An aspartate on a helix of the DUF4259 domain-containing protein from Sebaldella meets a tryptophan, an arginine and a serine from a nanobody's CDR2 loop. Around it spreads an acidic surface, broken by a few nonpolar side chains. This protein is our target, and the nanobody is our binder. Nothing here is measured: every structure and every outcome is a computed prediction.

The target sequence: MGAWGVRALDSDEGLDVFDEFTDYCIENDEIKMGDLLEHFKETGFLPEKPEEIDFLYDHTVMVLAELLEEYHKNGKVIINYENDDDEDIEEEITNISFDKENVSFLIEQISDILKPKDEMHETYELWEDSDSFQEWKEHNLVLLKTLKEIKDNL

The starting binder: QVQLQESGGGLVQAGGSLRLSCAASGRTSRLKTTGWFRQAPGKEREFVATVWLRSGNTVYADFVKGRFTLSRDNAKNMVYLQMNSLKPEDTAVYYCGARPRAIVLKSEEYVDYWGQGTQVTVSS

Here is the predicted structure of the unmutated complex.
């Protein structure tokens, strides 16, 4: 039904994105951000037509930014899943690669999400009406700052 | 391990409405997406709509956007396709499909479980 924190990963939509990120990591030896972005377009998490805006697409972008921040700070992202024998598996993902174009895409999309004049982004409108709006906004501004630092060091 | 059963098909005049249902039974707790496909005679099965069961988010094929609404009721393990403003070209067998992965079911190769199908016929 919604969110239990200000991170995109603290939401139903964010968990759907993270579930697919997890499955992608299980199926691929290397995690190239460009290929992952294309995969998300093919699987309904990002628009095939660049002008389309959607609440789920916003969460895909925000989740990817949150994961890239984690990767940047820790050198890894942790995934959790059940295998075919119903065993809980925890894995460290240390082989994510990305370029300036990938990071610029995330920066542009998050910047668009945060624009109060952009009436097409339902995400901003929903958070603006909540008690957590300032926390949510600050969280995403920190993400943007981190992404810009990552981009500058590539 | 998962069985899917469609219902709600039938004959309707152009401009009319039908509501299709997909009931899931068995080990349904791992299902993450459910969707609808359709197959007209002599054509390949084509994507209609997908719903993510956790979030309720939906994706529609371009040809049905605005006319069809997909929803779910997780307590009943049901998914519904409300079809409005039906056209003769919507005539097809409609299948529900599901899988334990959170992706849109845009191609039949992505579907792990299929129902038997329900006929929808739209007369002009």
């Amino acid at each position: 039904m919604g969110a239990w924190g200000v991170r995109a990963l603290d939401s139903d939509e964010g968990l759907d994105v993270f579930d697919e990120f997890t499955d992608y990591c299980i199926e691929n030896d290397e995690i190239k951000m460009g290929d992952l972005l294309e995969h998300f377009k093919e699987t309904g998490f990002l628009p095939e037509k660049p002008e389309e805006i959607d609440f789920l697409y916003d969460h895909t972008v925000m989740v990817l930014a949150e994961l890239l921040e984690e990767y940047h700070k820790n050198g890894k992202v942790i995934i959790n899943y059940e295998n075919d024998d119903d065993e809980d598996i925890e894995e460290e993902i240390t082989n994510i690669s990305f370029d300036k174009e990938n990071v610029s895409f995330l920066i542009e999309q998050i910047s668009d999400i945060l624009k109060p004049k952009d009436e097409m982004h339902e995400t901003y409108e929903l958070w603006e009406d909540s008690d957590s709006f300032q926390e949510w906004k600050e969280h995403n501004l920190v993400l943007l700052k981190t992404l810009k630092e990552i981009k500058d060091n590539l | 391990q998962v069985q899917l059963q469609e219902s709600g098909g039938g004959l309707v005049q152009a401009g009319g409405s039908l509501r299709l249902s997909c009931a899931a039974s068995g080990r349904t707790s791992r299902l993450k997406t459910t969707g609808w496909f359709r197959q007209a005679p002599g054509k390949e099965r084509e994507f209609v709509a997908t719903v993510w069961l956790r979030s309720g988010n939906t994706v529609y094929a371009d040809f049905v956007k605005g006319r069809f609404t997909l929803s779910r009721d997780n307590a009943k393990n049901m998914v519904y396709l409300q079809m409005n403003s039906l056209k003769p070209e919507d005539t097809a067998v409609y299948y529900c499909g599901a899988r334990p992965r959170a992706i849109v079911l845009k191609s039949e190769e992505y579907v792990d479980y299929w129902g038997q199908g329900t006929q929808v016929t739209v007369s002009s």

Numbering runs sequentially along each chain, not by an antibody scheme, and our aspartate is target Asp16. Each variant changes the best binder so far, the incumbent, and is compared with it.

## Asparagine at 59

Does Val59Asn confer improved recognition of the target? No, predicted recognition worsens. In CDR2, Val59 has no steady target contact. The asparagine only brushes target Gly44, while binder Val104 loses its packing against that glycine. A polar amide may be poorly suited to this spot, and the starting design remains the incumbent.

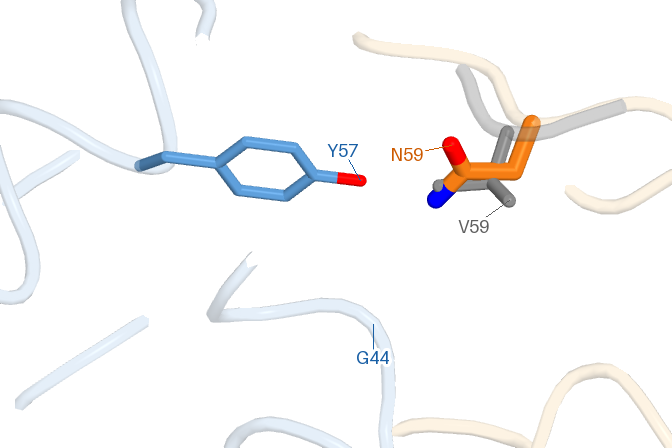
Val59Asn is shown with the old side chain in gray, the new one in orange, and target Gly44 and Tyr57 in blue. Throughout, dashed lines are the polar contacts of just the one model drawn; the text follows the consensus of the predictions, so the two can differ.

## Glutamine at 102

After Ala102Gln, how well does this binder bind? Probably far less well than before. Ala102, in CDR3, lies just within reach of target Asp16, Asp19, Glu20 and Phe45. With glutamine, the binder cannot be placed reliably on the target. The likely reason is a lack of room for the longer side chain, and alanine stays.

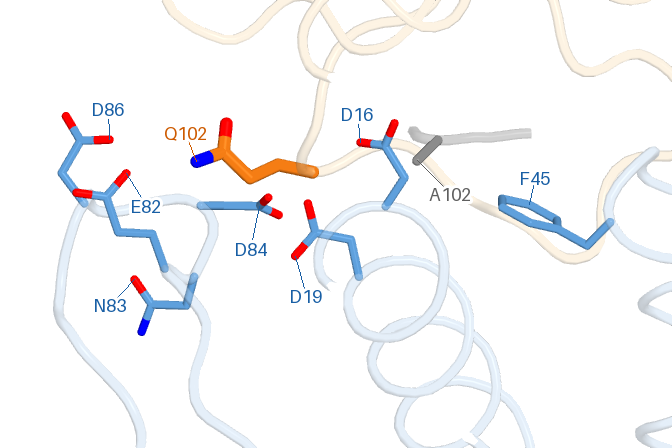
Ala102Gln is laid onto the incumbent's pose, with target residues including Asp16, Asp19 and Phe45.

## Alanine at 104

Would the binder bind better or worse after Val104Ala? Far better, by prediction. This CDR3 valine makes a backbone-to-backbone hydrogen bond with target Thr43 and rests against Thr43 and Gly44. Alanine keeps the bond and gives up the packing, so the contacts alone do not explain the gain. Perhaps a small, unbranched side chain lets the backbone settle more easily. Val104Ala is carried forward.

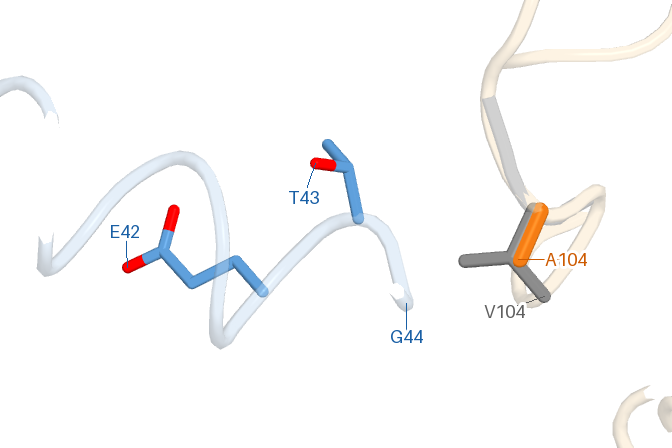
Val104Ala is shown beside target Glu42, Thr43 and Gly44.

## Histidine at 52, lysine at 54

True or false: relative to the incumbent, Trp52His with Arg54Lys would favor binding? False; the pair is predicted to disfavor it strongly. In CDR2, Trp52 lies against target Asp16, Gly44, Phe45 and Leu56. Binder Arg54 packs along target Asp12, Leu15 and Asp16, hydrogen-bonds to the Leu15 backbone, and forms salt bridges with Asp16 and Asp19.

The variant has no dependable placement and is dropped. Histidine offers less surface, and lysine keeps the charge without arginine's broad hydrogen-bonding group. Either could be responsible.

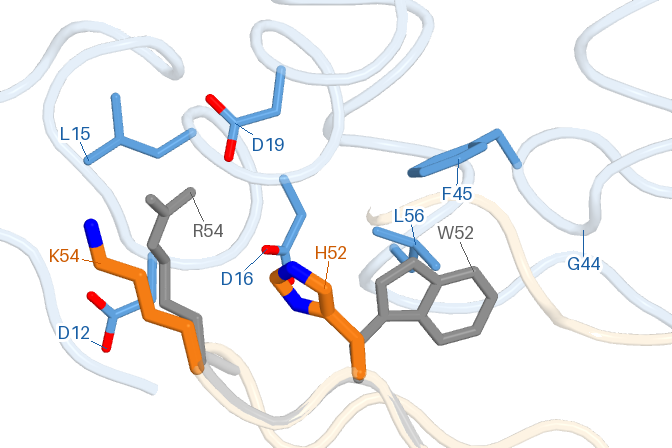
Trp52His and Arg54Lys are laid onto the incumbent's pose, among target Asp12, Leu15, Asp16, Asp19, Gly44, Phe45 and Leu56.

## Aspartate at 29

Does Ser29Asp improve recognition of the target? No; predicted recognition is essentially unaffected. Neither side chain at this CDR1 position holds a steady target contact, which may be why the added negative charge is tolerated. Elsewhere, binder Asn57 gains a hydrogen bond to target Glu13, and binder Arg30 loses one to the backbone of target Asn83. The incumbent stands.

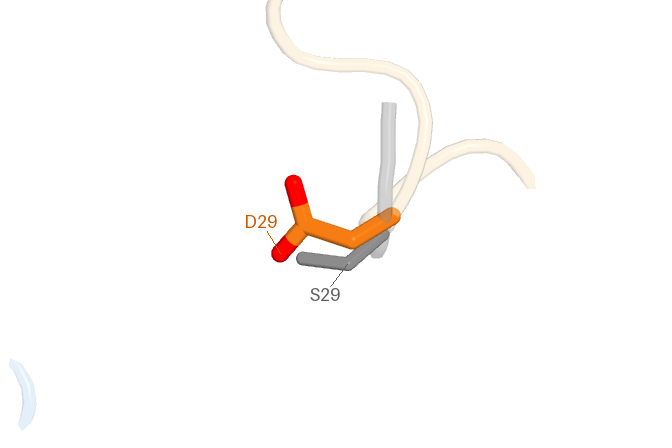
Ser29Asp is shown with no target residue near enough to draw.

## Tyrosine at 52

After Trp52Tyr, how well does the nanobody bind? Much less well, the prediction says. Tyrosine preserves the packing against target Asp16, Phase45 and Leu56, loses it at Gly44, and adds hydrogen bonds to the backbone of Thr43 and Gly44. We can infer that these bonds are a poor exchange for the fit of the broad indole ring. Tryptophan stays.

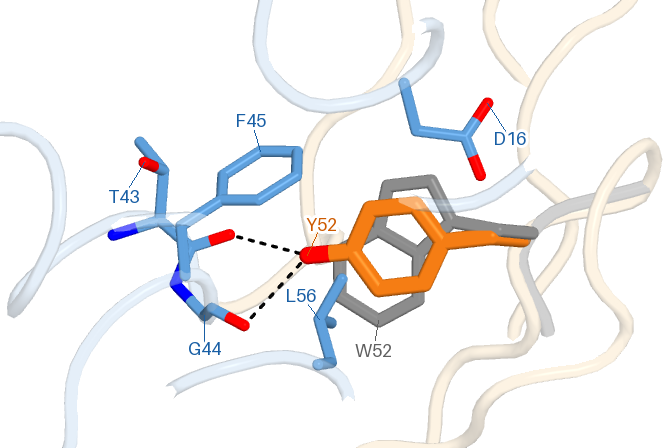
Trp52Tyr is shown with target Asp16, Thr43, Gly44, Phe45 and Leu56.

## Glutamine at 101

Would binding be better or worse after Arg101Gln? Worse, as modelled. From CDR3, Arg101 forms salt bridges with target Glu20, Asp23 and Glu27, and also leans on Asp23. Neutral glutamine keeps only that packing. This acidic stretch of helix appears to reward a positive charge, and the arginine is retained.

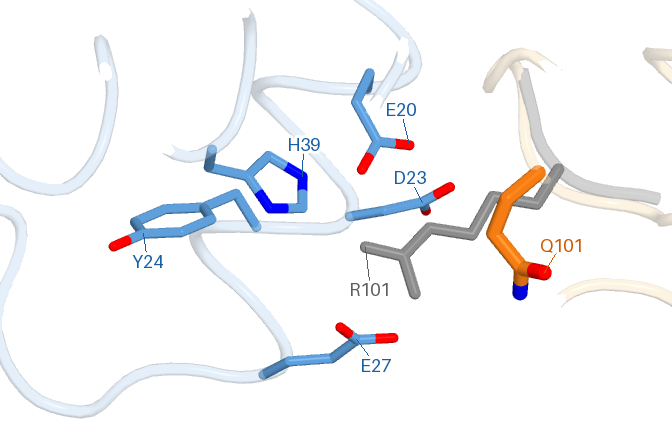
Arg101Gln is shown with target Glu20, Asp23, Tyr24, Glu27 and His39.

## Proline at 101

True or false: Arg101Pro would favor binding over the incumbent? False; computed binding is far worse. Proline also keeps the packing against target Asp23 and forfeits the salt bridges. Contacts appear elsewhere: binder Arg30 hydrogen-bonds to the backbone of target Glu82, binder Arg99 pairs with target Glu27, and binder Tyr110 meets target His39.

These do not rescue the variant. Beyond removing the charge, proline restricts the loop's backbone, which may explain why it fares worse than glutamine.

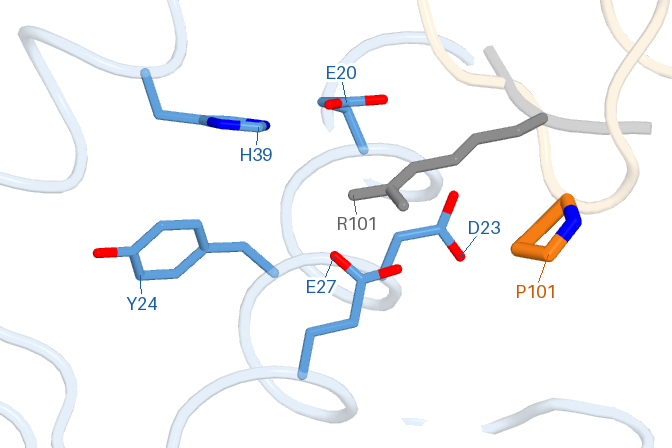
Arg101Pro is shown with target Glu20, Asp23, Tyr24, Glu27 and His39.

## Isoleucine at 59

Does Val59Ile confer improved recognition? Yes, predicted recognition improves. The incumbent's valine only grazes target Gly44, whereas isoleucine, larger by one carbon, packs against it. Glycine leaves its backbone exposed, and the contrast with asparagine suggests that a nonpolar group covers it best. Val59Ile joins Val104Ala in the incumbent.

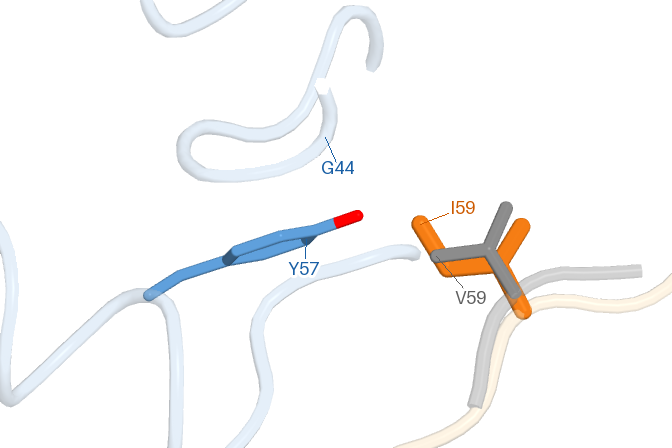
Val59Ile is shown beside target Gly44 and Tyr57.

## Serine at 57, arginine at 110

After Asn57Ser and Tyr110Arg, how well does this binder bind? Probably better than before. In CDR2, serine rests against target Leu56 as asparagine does. In CDR3, Tyr110 has no steady partner, but arginine hydrogen-bonds to the backbone of target Glu42 and brings positive charge toward an acidic protein. Binder Ser55 also gains a hydrogen bond from its backbone to target Asp16. Neither change is tested alone, so the credit belongs to the pair, and both are carried forward.

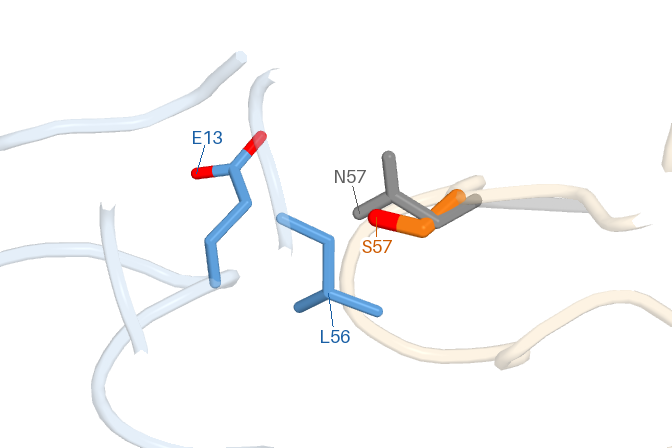
Asn57Ser is shown with target Glu13 and Leu56.

## Methionine at 103

Would the binder bind better or worse after Ile103Met? Neither; it is expected to be similar. Both the branched isoleucine and the flexible methionine sit against target Glu20 and Thr43. This CDR3 position seems content with either nonpolar shape, and the incumbent keeps isoleucine.

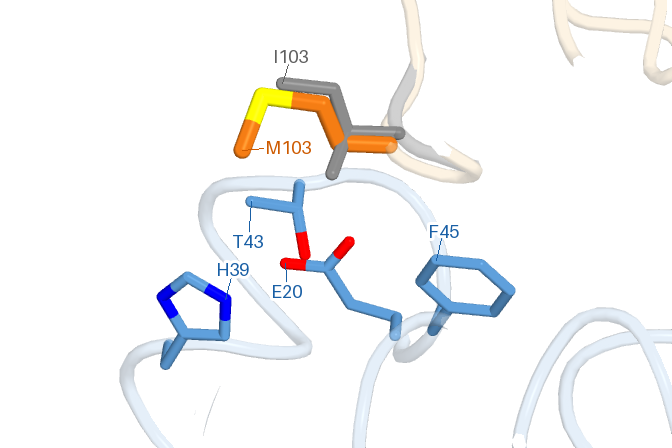
Ile103Met is shown with target Glu20, His39, Thr43 and Phe45.

## Phenylalanine at 54, arginine at 106

True or false: Arg54Phe with Lys106Arg would favor binding? False; the prediction is far worse, with no trustworthy docked arrangement. Phenylalanine cannot reproduce Arg54's salt bridges to target Asp16 and Asp19 or its hydrogen bond to Leu15. The incumbent's Lys106, in CDR3, makes only glancing contact with target Glu48. Position 54 is therefore the likelier culprit, though the pair cannot prove it. Neither change is kept.

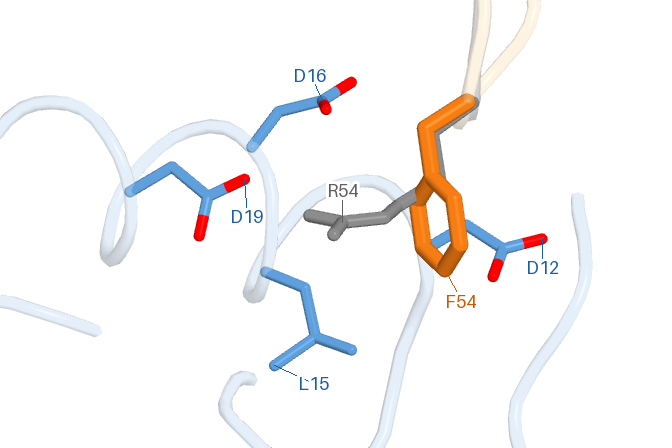
Arg54Phe is laid onto the incumbent's pose, beside target Asp12, Leu15, Asp16 and Asp19.

## Serine at 30, alanine at 54

Do Arg30Ser and Arg54Ala together improve recognition? No, modelled recognition worsens greatly. Arg30, in CDR1, forms salt bridges with target Glu82 and Asp86, while Arg54 engages the target helix from Asp12 to Asp19. Neither small replacement holds a steady contact. The binder shifts, and its Ile59 comes away from target Gly44. This variant alone cannot tell us which loss matters, and the incumbent stands.

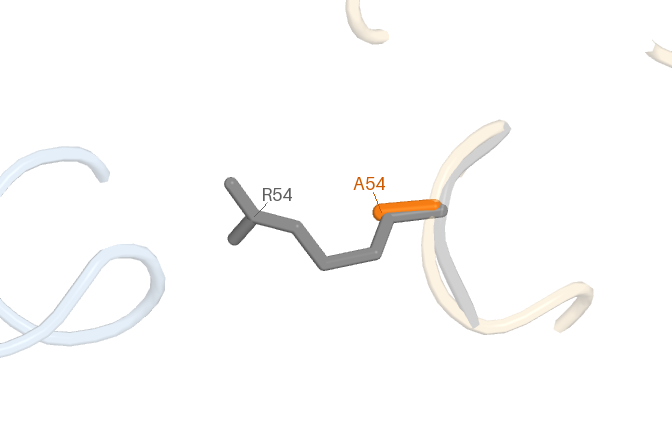
Arg54Ala is shown with the old binder laid onto the new pose and no target residue near enough to draw.

## Serine at 30 alone

After Arg30Ser by itself, how well does the binder bind? Probably about as well as before. The salt bridges to target Glu82 and Asp86 vanish at little apparent cost, perhaps because water satisfies those charges nearly as well. The previous variant's large loss thus points mainly to Arg54Ala: salt bridges are not all worth the same. With no gain from serine, Arg30 stays.

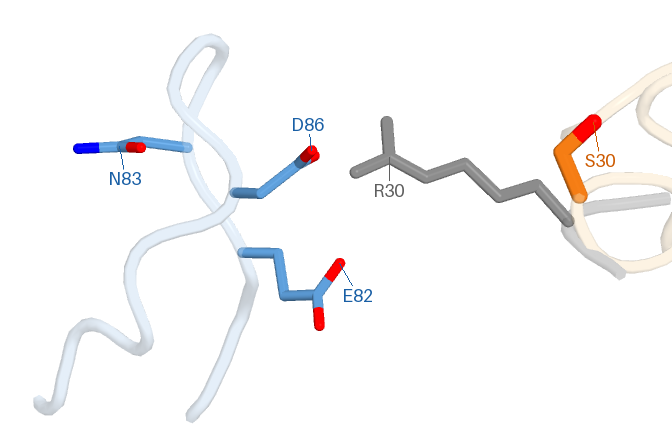
Arg30Ser is shown with target Glu82, Asn83 and Asp86.

## Valine at 55, phenylalanine at 57

Would binding be better or worse after Ser55Val and Ser57Phe? Far worse, apparently, with no convincing complex predicted. In CDR2, Ser55 nestles against target Asp12 and Glu13 and hydrogen-bonds to Asp16 through both backbone and side chain. Binder Ser57 lies against target Leu56. Both replacements add nonpolar bulk and may crowd the loop off the target, but we cannot apportion the blame. Both serines stay.

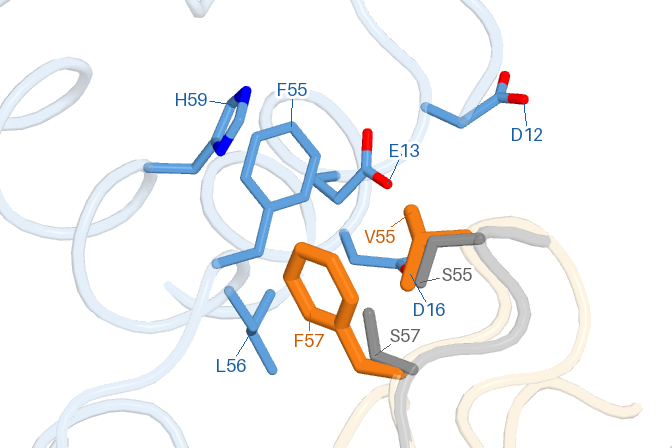
Ser55Val and Ser57Phe are laid onto the incumbent's pose, with target residues including Asp12, Glu13, Asp16 and Leu56.

## Alanine at 55

True or false: relative to the incumbent, Ser55Ala would favor binding? False; predicted binding is about the same. Alanine loses the side-chain hydrogen bond to target Asp16 but keeps the backbone bond and the packing against Asp12 and Glu13. Binder Arg101 also gains packing against target Glu20. The hydroxyl seems dispensable as long as the residue is small. The incumbent is unchanged.

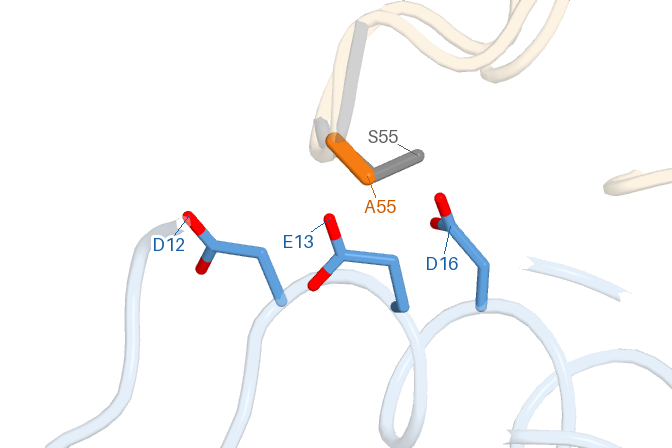
Ser55Ala is shown with target Asp12, Glu13 and Asp16.

## What the target wants

The best design overall carries Asn57Ser, Val59Ile, Val104Ala and Tyr110Arg. It is predicted to bind far better than the starting design, through a confidently modelled interface.

Its sequence: QVQLQESGGGLVQAGGSLRLSCAASGRTSRLKTTGWFRQAPGKEREFVATVWLRSGSTIYADFVKGRFTLSRDNAKNMVYLQMNSLKPEDTAVYYCGARPRAIALKSEERVDYWGQGTQVTVSS

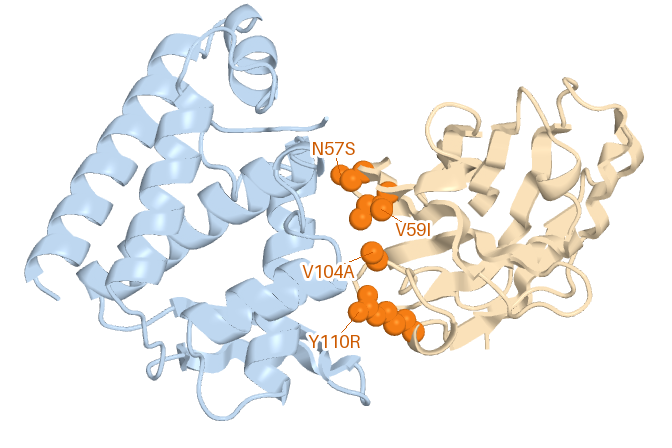
The final complex is shown with the target in pale blue, the binder in pale orange, and side chains that differ from the start as orange spheres.

The predictions favor a binder anchored by tryptophan at 52 and arginines at 54 and 101. The indole spans target Asp16, Gly44, Phe45 and Leu56, while the arginines pair with helical acids from Asp16 to Glu27. Binder Lys32 also pairs with target Asp19, though its worth is untested, and the charge at binder position 30 appears optional.

Around those anchors, the predictions favor alanine at 102 and 104, serine or alanine at 55, isoleucine at 59, and isoleucine or methionine at 103. Serine at 57 and arginine at 110 are favored as a pair.

They argue against a smaller ring at 52, a neutral residue at 101 (proline above all), and an amide at 59 or 102. On the evidence of paired changes, they also discourage replacing Arg54 or adding bulk at 55 and 57 together.